# Fitting a minibinder to an arginine-rich site on 2-isopropylmalate synthase

The site on 2-isopropylmalate synthase from Actinomycetota posed a mixed chemical problem. Arginines and a lysine surrounded a surface of glycine, alanine, proline and methionine. A binder had to accommodate the positive charges while fitting against exposed backbone and a few nonpolar side chains.

Target sequence: MSETLTLTLEPRGPAGAFVLSDEQVAAVGGGRKAFPVRVTVNGVTLPLRLARMGGENMIGLARAAREQAGVTIGAAYEVNIAAEDGFRAVEVPDDLAAALATDDKARTTFEAMAYSHRKEFVRWITEAKREATRTQRVAKTLEMLNSGEHR

Starting minibinder, 94 residues: MSAKERVSLAAKIFREALAKAAKKFGVNVKVEEKGESVVVTMSKKNRKYVVTLYANGAIKTSDGYYPPDNDDDWEEYVEMLADALIFYIEEIGS

The two are predicted to dock like this:
Amino acid sequence: MSETLTLTLEPRGPAGAFVLSDEQVAAVGGGRKAFPVRVTVNGVTLPLRLARMGGENMIGLARAAREQAGVTIGAAYEVNIAAEDGFRAVEVPDDLAAALATDDKARTTFEAMAYSHRKEFVRWITEAKREATRTQRVAKTLEMLNSGEHR
Amino acid sequence: MSAKERVSLAAKIFREALAKAAKKFGVNVKVEEKGESVVVTMSKKNRKYVVTLYANGAIKTSDGYYPPDNDDDWEEYVEMLADALIFYIEEIGS
């Protein structure tokens, strides 16, 4: 999704950031809270990241990005913000990767899933302390992916 | 998770997540566990920025205070903050 907004480049720490409301983040990211974005301002497109600090949503522009786009902290700009399309890599442990390799439907579902949901499955599997529990969680993950359920 | 466990995990995540950016931009990054908080100090020459993460999820910076955000699990909350700190490291080092 893409949104065009008028935003002031707010001072945050040593640099500047565009600050977005929760509604504006939802319009861009659909349900994601922290994700890569393409930001177009002054005709320049920057690969940046929407981040969350506490409850505040921000897209930080370091000096190089501010210089590239010709933007100044404290000034307002018309800004187009779009979520970076495509698969975002999650470090997938070997046992889950092997299971997904044998089940095309589960693999396709997993890869189409939001980054945070993919990360939660991986986290759930890897935090198991017993091998038997971990094996069960890998199997359950594939069942959930094939049924369309979420963790 | 206890406050002590939260602090320990957050410190580990910050040390791991910030190391590459610190090296790339030549920024000194110090991660200190202080009671029920983690203090991250980012500095290069005469530039310095300090961020404190409390075990309850509150964040203090030189810009102010951010109350806890209860929507995230602790590890993911800390990782999102680490992403924001990487941007500050880039700024301080540029």

The binder met the site mainly with its second helix, supported by strands and loops. Each trial was compared with the parent, the best design up to that point, and all mutations were in the binder. The structures and binding effects described here are model predictions, not experimental findings.

## Trial 1: I59Y, D69E and E91V

Strand residue Ile59 lay against target Met53, and loop residue Asp69 paired with target Arg52 beside Gly54 and Gly55. Glu91, in the second helix, touched the target's Pro14 and Ala15, hydrogen-bonded to its Arg63 backbone and formed a salt bridge with its Arg66.

With these mutations in place, predicted binding fell, and the parent was kept. The pose shifted. Tyr59 added a hydrogen bond to the target's Gly54 backbone and Glu69 kept the salt bridge, but Val91 retained only target Pro14. Losing the polar contacts of Glu91 was a plausible cost, though it was not tested alone.

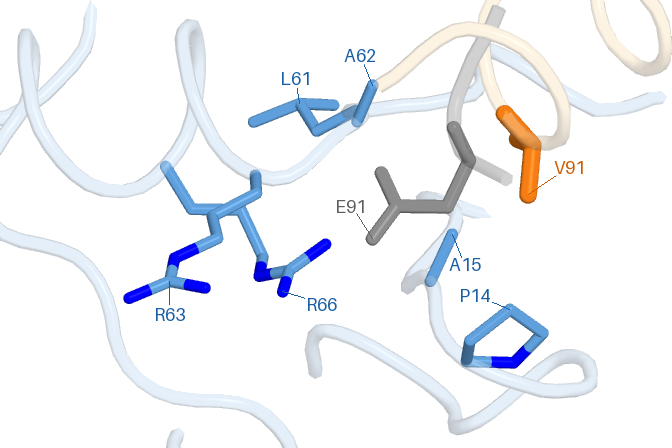
E91V near target Pro14, Arg63 and Arg66, with the old side chain gray, the new one orange and target residues blue. The close-ups each come from a single predicted structure, whose polar contacts are dashed; the text follows the consensus of the predictions, so the two can differ.

## Trial 2: D69E, E79K and F87A

Asp69 paired with target Arg52. In the second helix, Glu79 had no steady partner, while Phe87 covered the target's Ala15, Gly60, Leu61 and Ala62.

The predicted effect on binding was strongly negative, and the variant was dropped. It could not be placed reliably on the target. Removing a broad ring and adding positive charge against a basic site could both have contributed.

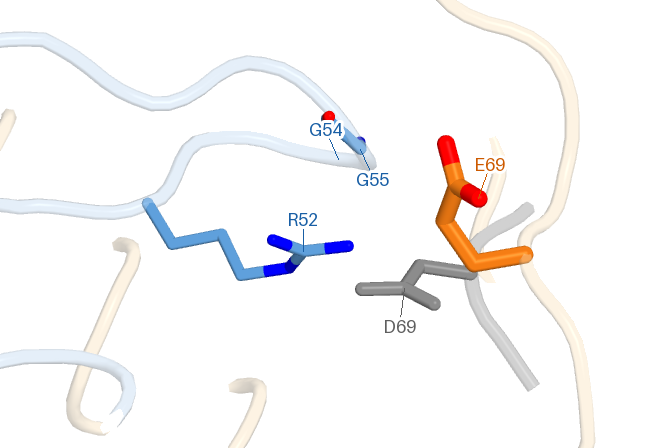
D69E near target Arg52, Gly54 and Gly55, with the variant laid onto the parent's pose.

## Trial 3: D63E, Y88F and S94Q

Loop residue Asp63 touched target Arg12 and hydrogen-bonded to the Gly13 backbone. Tyr88, in the second helix, rested on target Pro14, and terminal Ser94 grazed target Arg63.

Introducing these mutations increased predicted affinity, and the variant became the parent. Glu63 only brushed target Gly13, but Phe88 reached both Pro14 and Met53 of the target. Gln94 lay along target Ala62, Arg63 and Ala64, hydrogen-bonding to the Ala64 backbone. A less polar ring and a longer amide both seemed to suit their surroundings, but their contributions could not be separated.

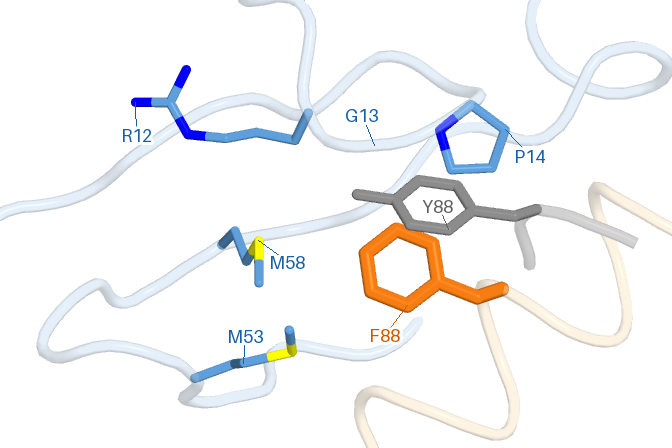
Y88F among target Arg12, Gly13, Pro14, Met53 and Met58.

## Trial 4: Y49T and D72E

Strand residue Tyr49 covered target Gly13 and Pro14, and loop residue Asp72 formed a salt bridge with target Lys33.

With both mutations in place, modelled binding fell, so neither was kept. Glu72 preserved the salt bridge, whereas Thr49 scarcely reached target Pro14. Aromatic rings pack well against glycine and proline, so the lost cover was the likelier cause.

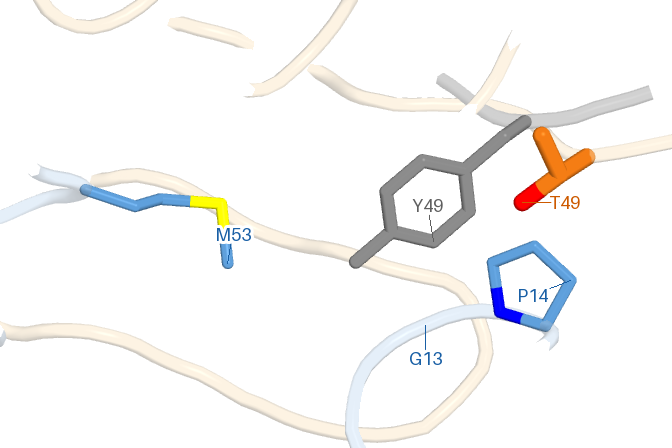
Y49T beside target Gly13, Pro14 and Met53.

## Trial 5: F87Y

Phe87 spanned target Ala15 and the stretch from Gly60 to Ala62, and this mutation added a hydroxyl to its ring.

The computed effect on binding was about neutral, and the parent stayed. Tyr87 lay against target Arg49 and Gly60 and hydrogen-bonded to the Arg49 backbone. The new bond apparently just offset the packing given up.

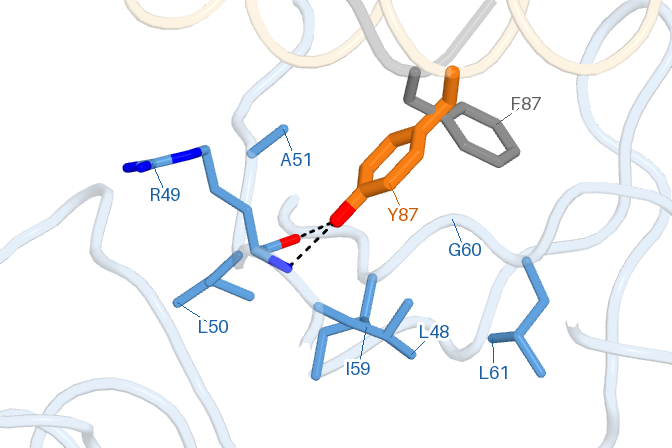
F87Y near target Arg49, Gly60 and Leu61.

## Trial 6: S62A, Y66F and F87G

Loop residue Ser62 had no stable contact, strand residue Tyr66 touched target Gly54, and Phe87 still covered its patch around target Gly60.

Introducing this set sharply decreased predicted affinity, and it was discarded. The binder's Ala62 remained free and Phe66 still met target Gly54, but Gly87 lost the patch entirely. Glycine also tends to loosen helices, making it the main suspect among the three.

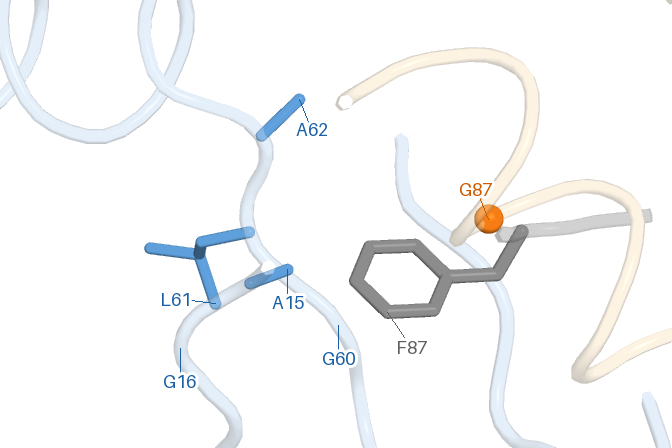
F87G opposite target Ala15, Gly60, Leu61 and Ala62.

## Trial 7: E76I

Glu76, in the second helix, rested against target Ala114.

With E76I in place, predicted binding stayed about level, and the mutation was not carried forward. Ile76 touched target Met113 as well as Ala114, suggesting that extra nonpolar contact here was tolerated but worth little.

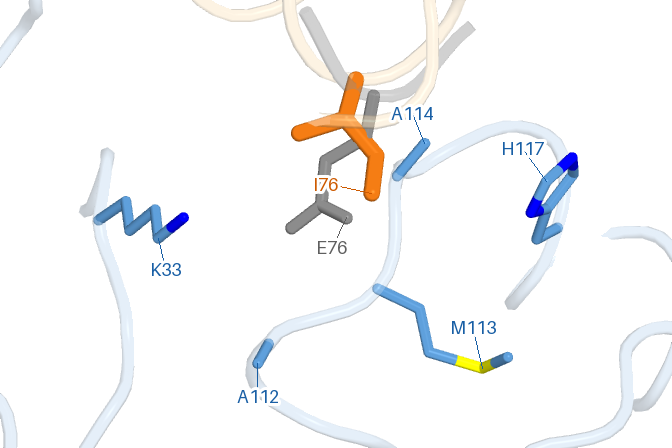
E76I near target Lys33, Met113, Ala114 and His117.

## Trial 8: E75K, D83Q and E91D

All three positions lay in the second helix. Glu75 skimmed target Ser116, Asp83 paired with target Arg49, and Glu91 engaged target Pro14, Ala15, Arg63 and Arg66.

The predicted effect on binding was negative, and the parent was retained. Lys75 found no partner, and Gln83 reduced the salt bridge to a hydrogen bond. Asp91 kept its polar contacts but exchanged target Pro14 for Ala62. Giving up negative charge against this basic surface may have been the cost.

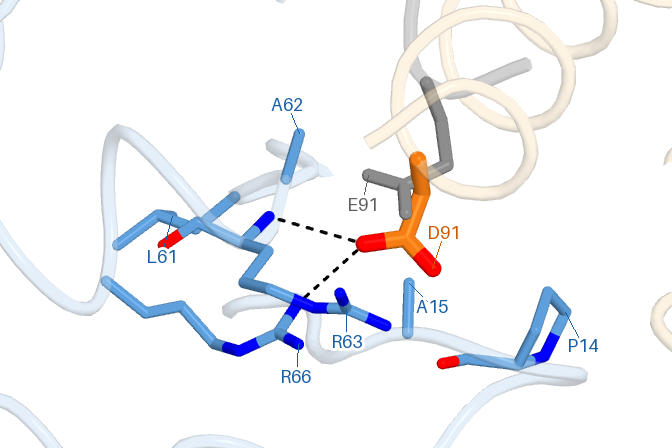
E91D near target Pro14, Ala15, Arg63 and Arg66.

## Trial 9: F87P

Proline replaced the ring that lay across target Ala15, Gly60, Leu61 and Ala62, late in the binder's second helix.

Introducing F87P greatly increased predicted affinity, and this became the parent. Pro87 itself touched only target Gly60, but neighboring Phe88 gained target Arg12, Gly13 and Ala15. Small size alone was an unlikely explanation, since the alanine and glycine variants, albeit with other mutations, had fared badly. Proline usually disrupts helices, but here its constrained backbone may have helped seat Phe88.

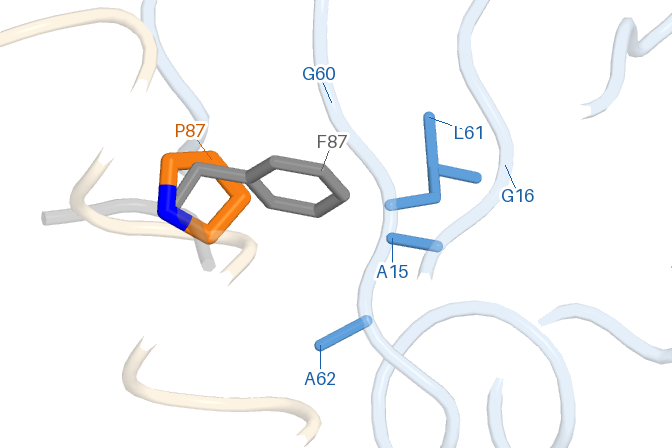
F87P opposite target Ala15, Gly60, Leu61 and Ala62.

## Trial 10: A21L and D72E

Ala21, in the first helix, had no lasting target contact, and in this parent neither did Asp72.

With both mutations in place, expected binding stayed about level, and the parent stood. Neither new side chain engaged the target. A hydrogen bond from binder Glu79 to target Ser116 disappeared without evident cost.

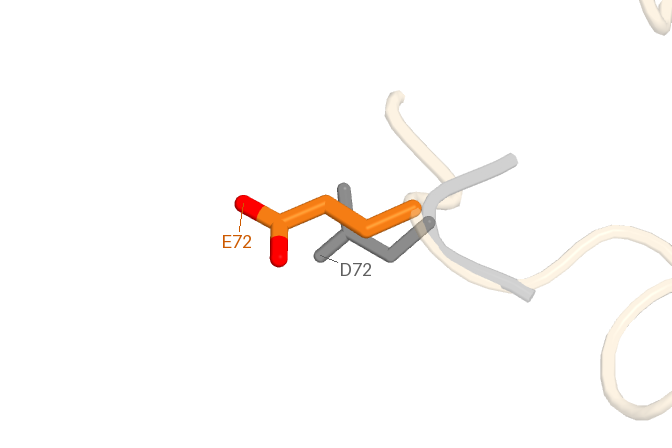
D72E, with no target residue close enough to be drawn.

## Trial 11: I86E, F88L and E90W

Along the second helix, Ile86 touched target Arg49 and Glu90 touched target Ala62. Between them, Phe88 contacted the target's Arg12, Gly13, Pro14, Ala15 and Met53.

The modelled effect on binding was strongly negative, and the set was dropped. Glu86 gained a salt bridge with target Arg49, but Leu88 held only target Pro14, and Trp90 merely grazed target Leu48 and Ala62. Binder Val51 and Ile59 also lost target Met53. The new charge pair probably could not replace so much packing.

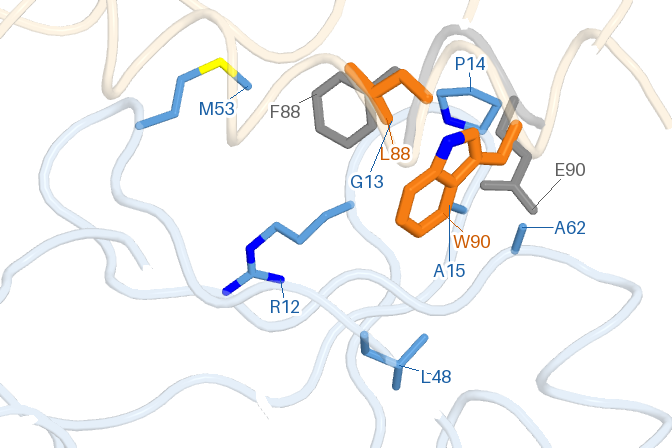
F88L and E90W near target Arg12, Pro14, Leu48, Met53 and Ala62.

## Trial 12: V51I, A84H and F88L

Strand residue Val51 and helix residue Ala84 both touched target Met53, as did Phe88, which also covered target Arg12 through Ala15.

Introducing these mutations greatly decreased computed affinity, so the parent remained. Ile51 barely reached target Met53, His84 contacted target Met53 and Met58, and Leu88 again kept only target Pro14. The repeat suggested a need for the flat ring at 88, although crowding by His84 could also have mattered.

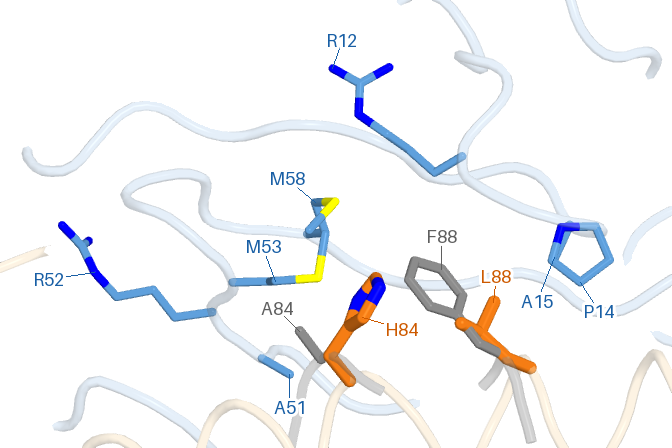
F88L and A84H around target Pro14, Ala15, Met53 and Met58.

## Trial 13: Y49N and D69Q

Tyr49 lay over target Gly13 and Pro14, while Asp69 paired with target Arg52 and touched Gly55.

With the two amides in place, predicted binding fell steeply, and both were discarded. No dependable bound arrangement emerged. The variant had surrendered an aromatic surface and a complementary charge together, and either loss might have been responsible.

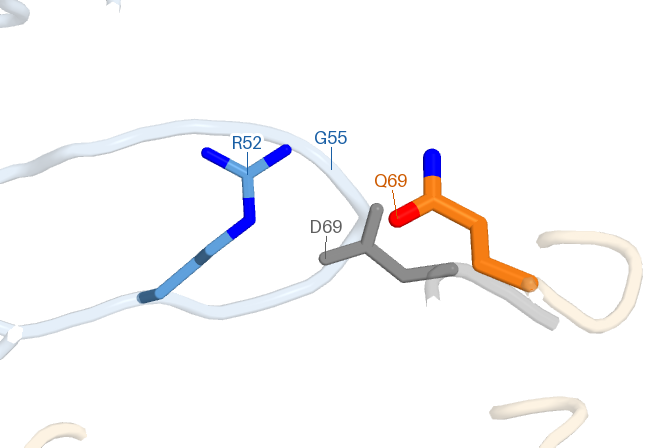
D69Q near target Arg52 and Gly55, with the variant laid onto the parent's pose.

## Trial 14: D72E

Asp72, which had no steady partner in the parent, was lengthened by one methylene group.

The predicted effect on binding was about neutral, and the mutation was not kept. Glu72 reached target Lys33 and formed a salt bridge. That bridge had been absent in trial 10, so it was probably too intermittent to add much.

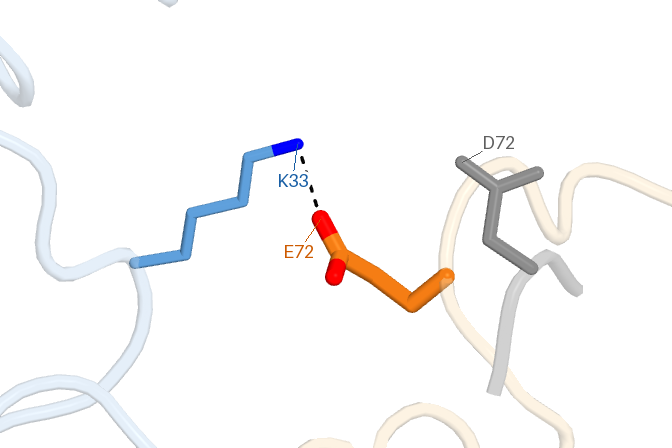
D72E beside target Lys33.

## Trial 15: A21L

Ala21 sat in the first helix without a regular target contact.

Introducing A21L alone left predicted affinity essentially unchanged, and the parent was retained. Leu21 did not engage the target either, consistent with a position outside the interface.

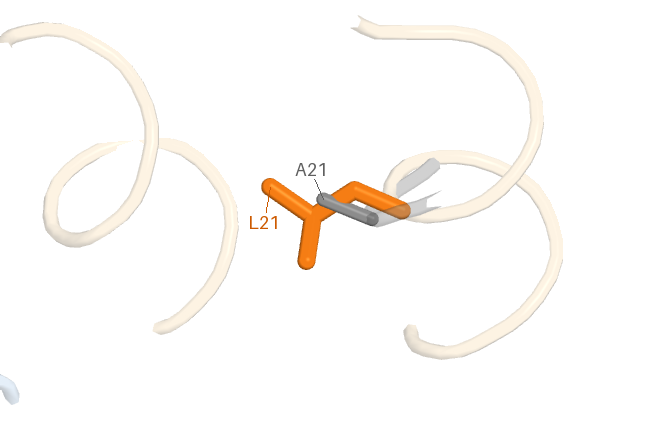
A21L, with no target residue near enough to appear.

## Trial 16: A21L and D71F

Neither Ala21 nor loop residue Asp71 made steady contact with the target.

With both mutations in place, predicted binding rose, and the variant became the parent. Neither new residue engaged the target. Nearby binder Asp69 added packing against target Arg52, while binder Val51 and Ile59 lost target Met53. Because A21L alone had been neutral, the gain pointed to D71F, at least alongside Leu21. The contacts did not explain it, though a change in loop shape was possible.

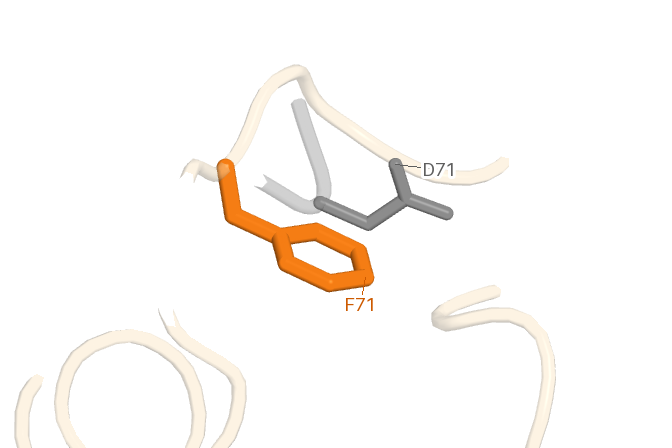
D71F, with no target residue close enough to be shown.

## Trial 17: D69E, I86D and P87Y

Asp69 paired with target Arg52, Ile86 brushed target Arg49, and Pro87 rested on target Gly60.

The computed effect on binding was strongly negative, and the parent was kept. Glu69 held its salt bridge and added a hydrogen bond to the target's Gly55 backbone. Asp86 paired with target Arg49, and Tyr87 hydrogen-bonded to that residue's backbone. However, binder Asp83 lost its own bridge to target Arg49, and binder Phe88 lost target Arg12. Removing proline probably undid its earlier benefit, while the new acid may only have displaced an existing one.

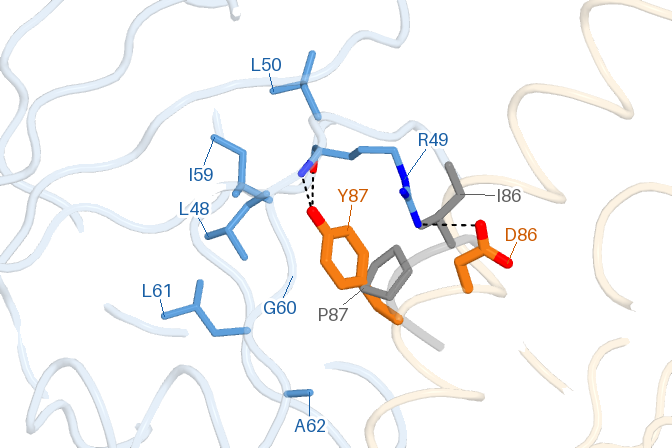
P87Y and I86D near target Arg49, Ile59 and Gly60.

## The best design and what the target favored

The best design came from trial 16 and carried A21L, D63E, D71F, F87P, Y88F and S94Q. It had a confidently modelled interface and was predicted to bind far better than the start.

Final sequence: MSAKERVSLAAKIFREALAKLAKKFGVNVKVEEKGESVVVTMSKKNRKYVVTLYANGAIKTSEGYYPPDNFDDWEEYVEMLADALIPFIEEIGQ

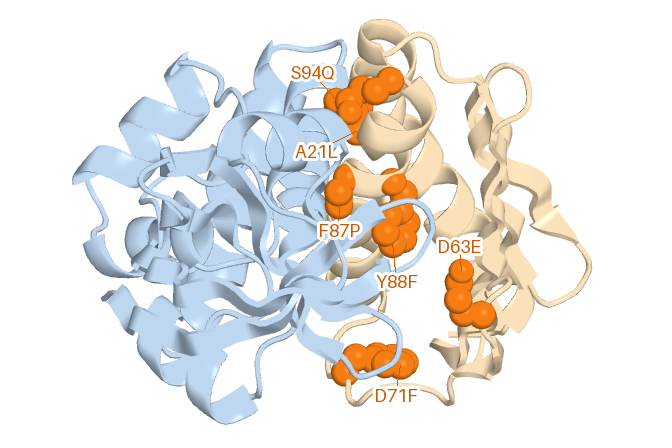
The final complex, with the target pale blue, the binder pale orange and side chains that differ from the start as orange spheres.

The predictions favored aromatic rings at binder positions 49 and 88 over the target's Gly13 and Pro14, with Phe88 also reaching target Met53 alongside binder Leu81 and Ala84. Proline at 87 was the clearest single gain. Phenylalanine at 71 appeared to help indirectly.

Around that packing, the favored design paired binder Asp69 with target Arg52, Asp83 with target Arg49 and Arg88, and Glu91 with target Arg66 and the Arg63 backbone. Its terminal Gln94 hydrogen-bonded to the backbone of target Arg63 and Ala64.

The predictions argued against smaller side chains at binder positions 49 and 88, glycine or alanine at 87, and altering the acids at 69, 83 and 91, although all of that evidence came from combined mutations. Extra contacts from 72 or 76 brought no clear benefit, and acids at 86 appeared only in much poorer variants. New salt bridges were no reason to give up the aromatic packing or the proline beside it.